Client: The binder covers a patch of strands, helices and loops on a bacterial Nudix hydrolase domain-containing protein. What does that surface offer an 82-residue minibinder?

Target sequence: MTIGRFYAGIAALIWSPKTKQYLLLRRSAQKDFAPGAWECVTGRVDQGEGFEDALRREVREELGVDVQIEHILGTTHFYRGDPAFENELVGVIYLCSLSNPSSIHIGPEHSEFRWLSAQQSLDLLSAPDPSTRWARRVIERAEAIRLMLPANLVKFQSRTGFELG

Starting binder: GIEEILSKMSDEELNEVLRILAKGIDETEREIRNSDDGERVKRLKAILNELRKLFYQTGEYMLYRGIEVEISENYFYMLLFK

Predicted starting complex, target first:
């Protein structure tokens, strides 16, 4: 029996409380004839980082903004390709808010972005591949959870964060 | 473009292309892990990027056309958590 080693990851699904819309990003497709896939922000945790620091770094790098972390939507586990330990990832998916939706400045990894209602997001994420199905589950879970979260819980979590040390 | 090329291939040929690309991805990743030569690693990363792009293009074409993809869905998760 050996101790497992994993990549750690984060995903940030960003929404606008003002408009009740989710942010989706289209992967750059300038070198490609196939349509670019739509996604939320994802990234790996660097050595020496916690999940929330990694999330803020990735969001700042990809979107040029700071977000409020509101809730943990869930966890994920998969292999990125061959099912070898070098490809194994565990991750945390966060619901985050952005008060000024016009402040987005996407980097070169994405060609465009859209603010979409839950239903519009699901319609856009219609591709049959496993990554797009994963993204649909994230949207569905976020919409269900968001509607159940008491305002005082969201305020508490946003003020205190989820990192316990 | 690549869609025109892919449209001329049978389902069997498309799945063979995916298997070849997946094998190339796995081998290139292993070579990157086993190398300490920075210039070689830079070249290998460029090759890996192109292999991943071709894999995604081929796989998405097949899925949109309803062609059965025989390779593990794990290879589609390569795009998450870069």
């Amino acid at each position: 029996m050996t101790i497992g080693r994993f990549y750690a990851g984060i995903a940030a699904l960003i929404w606008s409380p003002k408009t009740k819309q989710y942010l989706l990003l289209r992967r750059s497709a300038q070198k490609d004839f196939a349509p670019g896939a739509w996604e939320c922000v994802t990234g790996r945790v660097d050595q020496g980082e916690g999940f929330e620091d990694a999330l803020r770094r990735e969001v700042r790098e990809e979107l040029g903004v700071d977000v409020q972390i509101e809730h943990i939507l869930g966890t994920t586990h998969f292999y990125r390709g061959d099912p070898a330990f070098e490809n194994e990832l565990v991750g945390v998916i966060y619901l985050c808010s952005l008060s000024n939706p016009s402040s987005i400045h996407i980097g070169p990894e994405h060609s465009e972005f859209r603010w979409l209602s839950a239903q519009q997001s699901l319609d856009l994420l219609s591709a049959p591949d496993p990554s797009t199905r994963w993204a649909r589950r994230v949207i569905e879970r976020a919409e269900a959870i968001r509607l159940m979260l008491p305002a005082n819980l969201v305020k508490f979590q946003s003020r205190t964060g989820f990192e316990l040390g | 473009g690549i869609e025109e090329i892919l449209s001329k291939m049978s389902d069997e040929e498309l799945n063979e292309v995916l298997r070849i690309l997946a094998k190339g991805i796995d081998e290139t990743e292993r070579e990157i892990r086993n190398s300490d030569d920075g210039e070689r690693v830079k070249r290998l990363k460029a090759i890996l990027n192109e292999l991943r792009k071709l894999f995604y293009q081929t796989g998405e074409y097949m899925l949109y056309r309803g062609i059965e993809v025989e390779i593990s869905e794990n290879y589609f998760y390569m795009l998450l958590f870069k």

Consultant: It mixes nonpolar side chains with loops rich in proline and charged residues. The binder meets it mainly through helices 3 and 4 and its tail. All structures and outcomes here come from computation rather than measurement.

Client: Binder Tyr75, in helix 4, rests against target Gly81 and Asp82. What does Tyr75→Phe do?

Consultant: The score is essentially unchanged, so the starting design remains the incumbent, our best so far. Phenylalanine keeps both contacts, suggesting that the hydroxyl adds little.

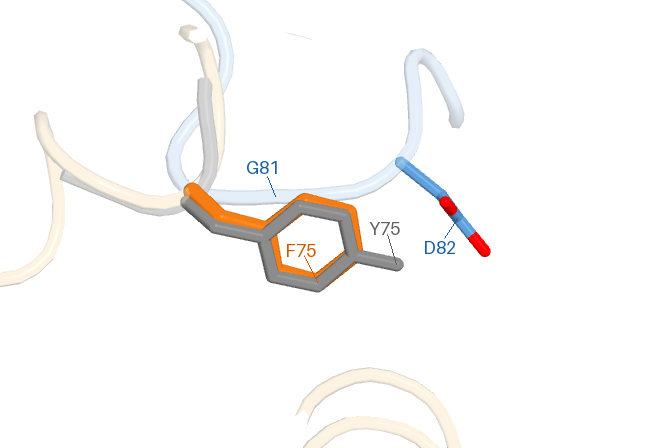
Tyr75→Phe beside target Gly81 and Asp82, with the old side chain gray, the new one orange and target residues blue. Here and below, any dashes link polar atoms that lie close in one sampled model; the text follows the consensus of the predictions, so the two can differ.

Client: In the same helix, Glu73 touches target Pro130 and forms a salt bridge with target Arg133. How about Glu73→Phe?

Consultant: It is predicted to destabilize the complex greatly. The variant has no reliable pose, but phenylalanine cannot form a salt bridge, so losing the charge pair is a plausible cause.

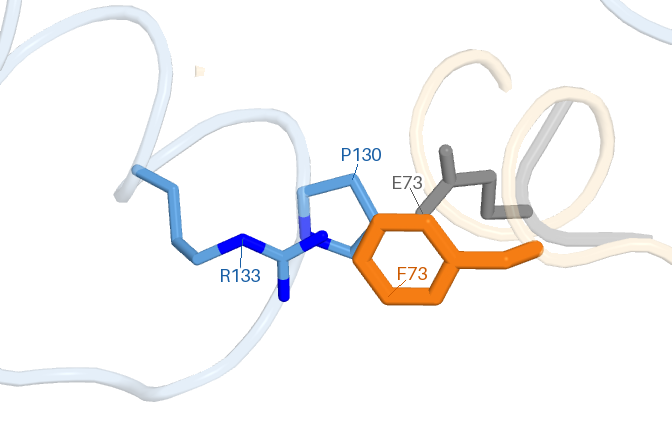
Glu73→Phe overlaid on the incumbent's pose, with target Pro130 and Arg133.

Client: Tyr56, in binder helix 3, contacts target Ala37. What happens with Tyr56→Arg?

Consultant: That variant is far inferior by the score. Its placement is uncertain, though a flexible, charged chain may be a poor substitute for a ring against a nonpolar neighbor.

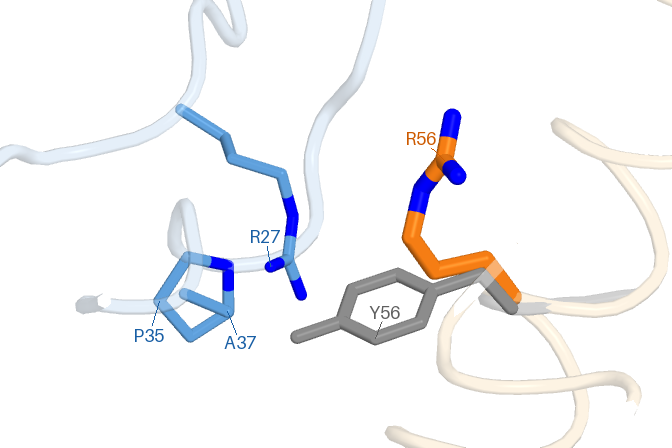
Tyr56→Arg overlaid on the incumbent's pose, with target Arg27, Pro35 and Ala37.

Client: And Phe81→Leu? This tail residue nestles among target Gly9, Ile10, Ala11, Thr42, Thr76, Phe78, Leu89 and Trp134, with backbone hydrogen bonds to target Thr42 and Arg44.

Consultant: A large destabilization is predicted. Leucine's contacts cannot be assigned with confidence. It is hydrophobic too, so the pocket probably needs the size or flat shape of the ring.

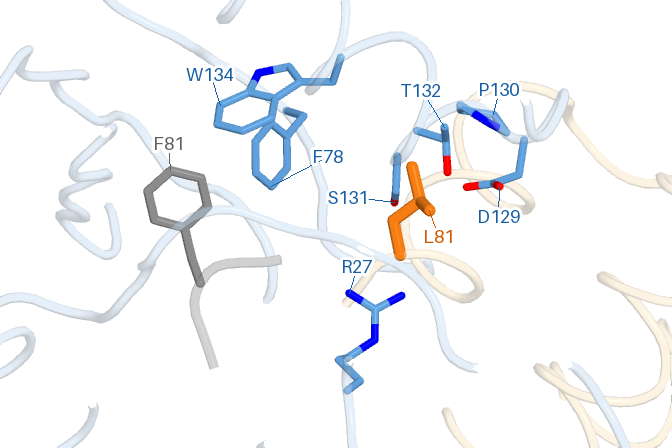
Phe81→Leu overlaid on the incumbent's pose, with target residues including Phe78, Ser131 and Trp134.

Client: Back in helix 4, Tyr77 lies against target Phe78, Arg80 and Pro130. How does Tyr77→Thr fare?

Consultant: By the score, it is inferior. No dependable pose emerges, but short, branched threonine probably cannot span the same surface, and it generally suits helices less well.

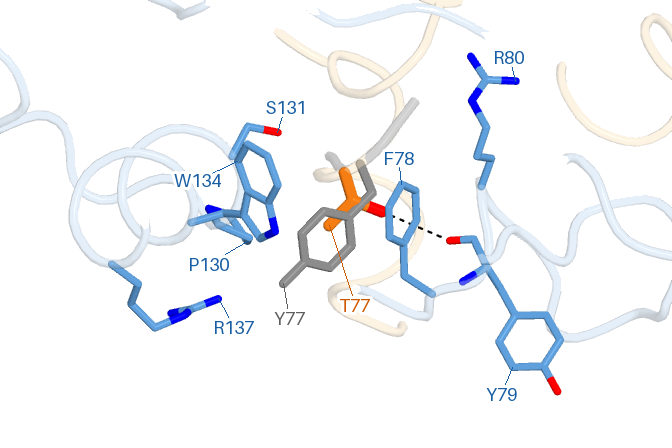
Tyr77→Thr with nearby target residues, including Phe78, Arg80 and Pro130.

Client: Its neighbor Phe76 covers target Asp129 and Pro130. What of Phe76→Leu?

Consultant: The mutation is predicted to destabilize the complex, and the starting design stays. The new arrangement is unclear. Aromatic rings often stack well on proline, which may be what leucine lacks.

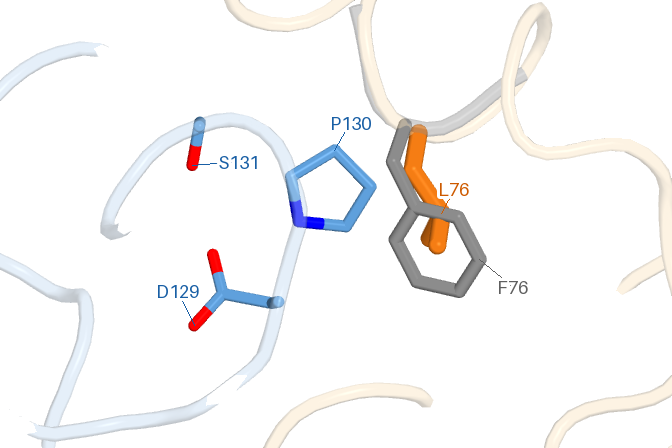
Phe76→Leu beside target Asp129, Pro130 and Ser131.

Client: Met78, also in helix 4, touches target Arg80 and makes a backbone hydrogen bond to it. Does Met78→Glu matter?

Consultant: It scores about level with the incumbent and is not kept. Glutamate preserves both interactions and also reaches target Phe33 and Gly81. A backbone bond needs no particular side chain, which may explain the tolerance.

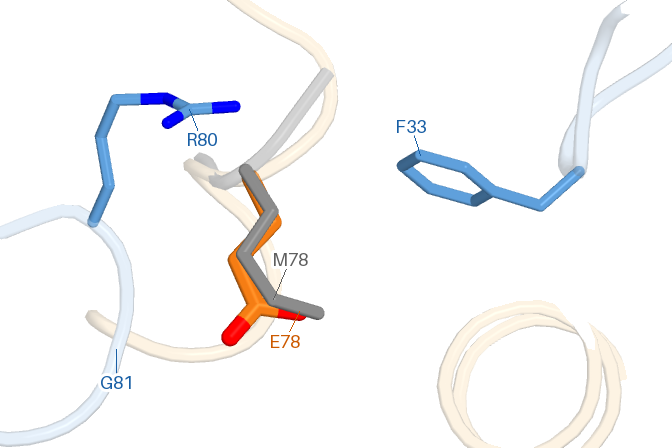
Met78→Glu with target Phe33, Arg80 and Gly81.

Client: Returning to binder Tyr56 and its contact with target Ala37, what about Tyr56→Trp?

Consultant: This is predicted to stabilize the complex, and the variant becomes the incumbent. The pose shifts, placing tryptophan against target Phe33, Ala34 and Asp129. Binder Arg52 gains a salt bridge to target Asp32, while binder Lys82 loses one to target Glu109. Given the arginine result, a broad aromatic surface seems to suit this spot, although the rearrangement may contribute.

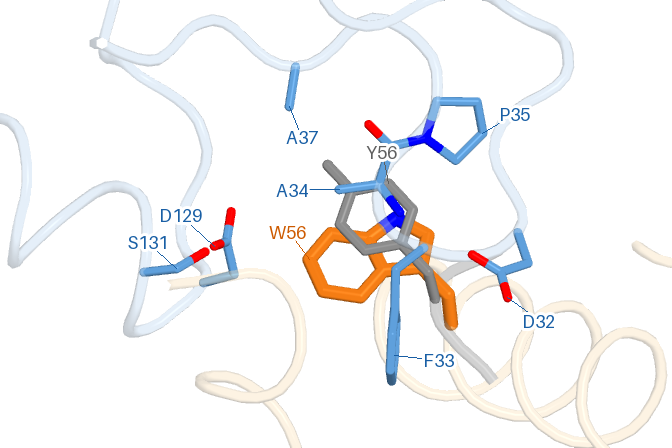
Tyr56→Trp among target residues including Phe33, Ala34, Ala37 and Asp129.

Client: Glu60, one turn along helix 3, has no consistent contact with the target. What comes of Glu60→Met?

Consultant: The variant is superior by the score, so Met60 joins Trp56 in the incumbent. Methionine settles against target Pro128 and Asp129. It likely adds nonpolar packing while removing a negative charge from the vicinity of that aspartate.

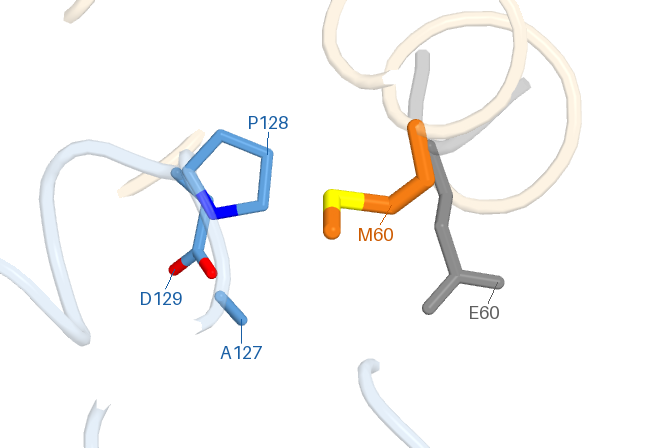
Glu60→Met beside target Ala127, Pro128 and Asp129.

Client: Asp26, in binder helix 2, touches target Asp82, which carries the same charge. How does Asp26→His compare?

Consultant: It is inferior by the score and is set aside. Histidine still touches target Asp82, binder Tyr75 gains a hydrogen bond to that residue, and binder Arg33 pairs with target Glu86. These apparent gains leave the result unexplained.

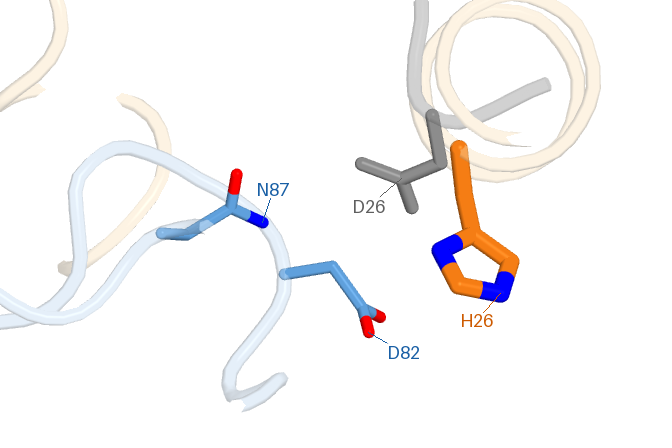
Asp26→His with target Asp82 and Asn87.

Client: Leu79, in helix 4, now sits against target Phe33, Ala34 and Ser131. What does Leu79→Phe give?

Consultant: There is no appreciable change in the score, and leucine stays. The ring keeps those neighbors and adds target Arg27, so extra bulk alone seems to buy little.

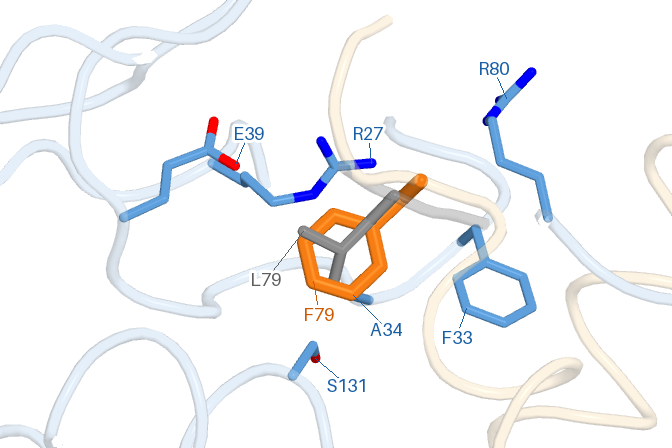
Leu79→Phe among target residues including Arg27, Phe33, Ala34 and Ser131.

Client: What about Asp26→Ser, at the binder position that touches target Asp82?

Consultant: The prediction is a less stable complex, so aspartate stays. Serine keeps the contact, and binder Tyr75 again hydrogen-bonds to target Asp82. Both replacements remove an apparent repulsion yet lose ground, so aspartate may have a role these contacts do not reveal.

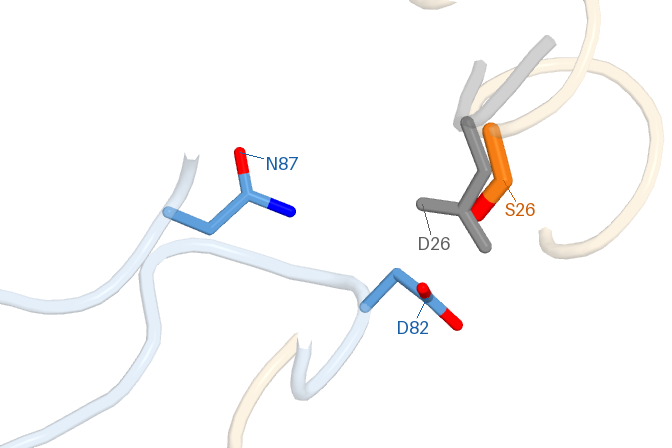
Asp26→Ser with target Asp82 and Asn87.

Client: Asn49, in helix 3, leans on target Asp32. And Asn49→Ser?

Consultant: The two designs roughly tie, and the incumbent stands. Serine holds the contact and adds a hydrogen bond to target Asp32, perhaps only replacing one that water would supply.

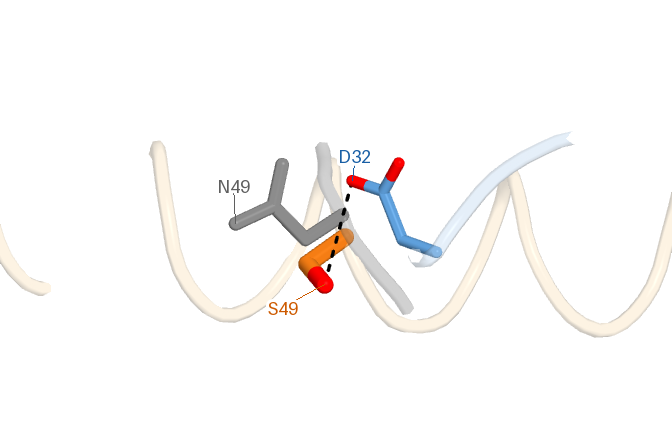
Asn49→Ser beside target Asp32.

Client: In the tail, Leu80 meets target Phe78, Ser131 and Trp134, with a backbone hydrogen bond to target Arg80. What follows from Leu80→Val?

Consultant: Valine is predicted to destabilize the complex and is not adopted. It retains all those partners, although binder Lys53 loses a backbone hydrogen bond to target Asp32. The shorter side chain may fill the space beside the aromatic rings less snugly.

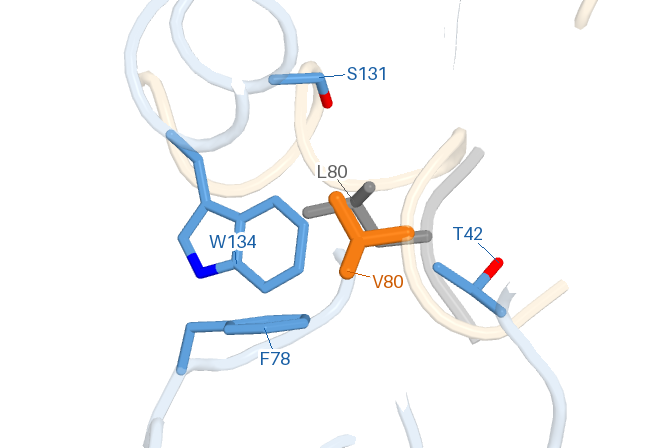
Leu80→Val with target Thr42, Phe78, Ser131 and Trp134.

Client: How does Leu79→Lys do, replacing the leucine against target Phe33, Ala34 and Ser131?

Consultant: By the score it is inferior to the incumbent. Lysine keeps those contacts, reaches target Arg27 and Ala37, and forms a salt bridge with target Glu39. Placing a positive charge beside target Arg27 may cost more than the bridge returns.

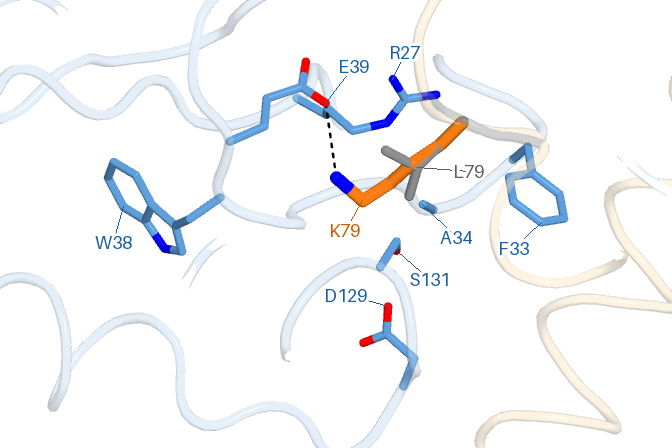
Leu79→Lys among target residues including Arg27, Phe33 and Glu39.

Client: And Leu79→Asp, from the same leucine with the same neighbors?

Consultant: Aspartate is predicted to stabilize the complex and is carried forward with Trp56 and Met60. It touches target Phe33 and forms a salt bridge with target Arg27, despite lying near target Asp32. Elsewhere, binder Lys82 pairs with target Glu58, and binder Phe76 gains a backbone hydrogen bond to target Ser131. With phenylalanine neutral and lysine unfavorable, complementing the arginine's charge is the likeliest explanation.

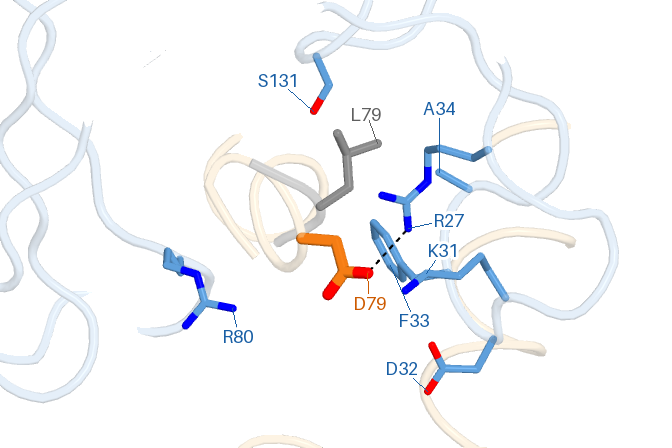
Leu79→Asp among target residues including Arg27, Asp32 and Phe33.

Client: Lys53, in helix 3, touches target Asp32, and their backbones share a hydrogen bond. What is the effect of Lys53→Gln?

Consultant: The score barely moves, so lysine remains. Glutamine maintains both interactions, suggesting that the positive charge is dispensable here.

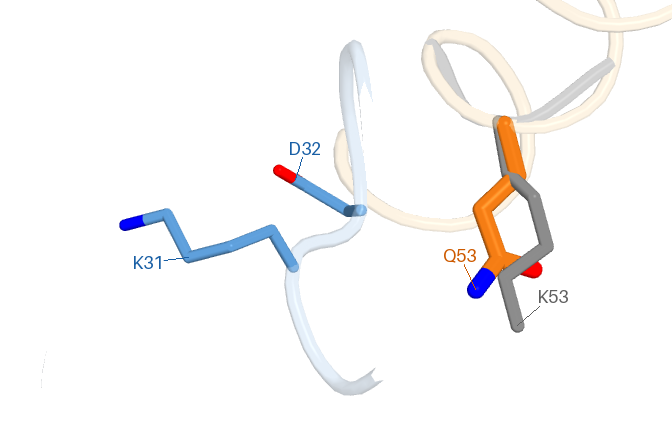
Lys53→Gln beside target Lys31 and Asp32.

Client: Which design ranks highest overall?

Consultant: The Tyr56→Trp/Glu60→Met/Leu79→Asp variant, which is far superior to the start by the score and has a confidently predicted interface.

Its sequence: GIEEILSKMSDEELNEVLRILAKGIDETEREIRNSDDGERVKRLKAILNELRKLFWQTGMYMLYRGIEVEISENYFYMDLFK

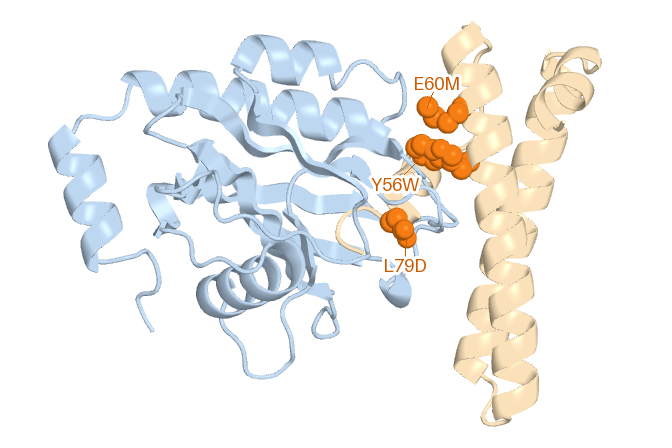
The whole final complex, with the target pale blue, the binder pale orange and side chains that differ from the start as orange spheres.

Client: So what does this target want from a binder?

Consultant: The predictions favor a hydrophobic anchor in the tail, with binder Phe81 in the pocket lined by the target's strands and binder Leu80 against target Phe78 and Trp134. They also favor aromatic rings at binder positions 76 and 77, around target Pro130. On helix 3, they prefer tryptophan at 56, between target Phe33 and Asp129, and methionine at 60, against target Pro128.

Acidic side chains are favored opposite two arginines: binder Glu73 with target Arg133, and binder Asp79 with target Arg27. Binder positions 49, 53, 75 and 78 each tolerate the one substitution tried.

The predictions argue against shrinking the hydrophobic anchors, putting positive charge at binder position 56 or 79, or replacing binder Asp26 merely because it lies near another acid. An added hydrogen bond or salt bridge does not by itself mean stronger predicted binding.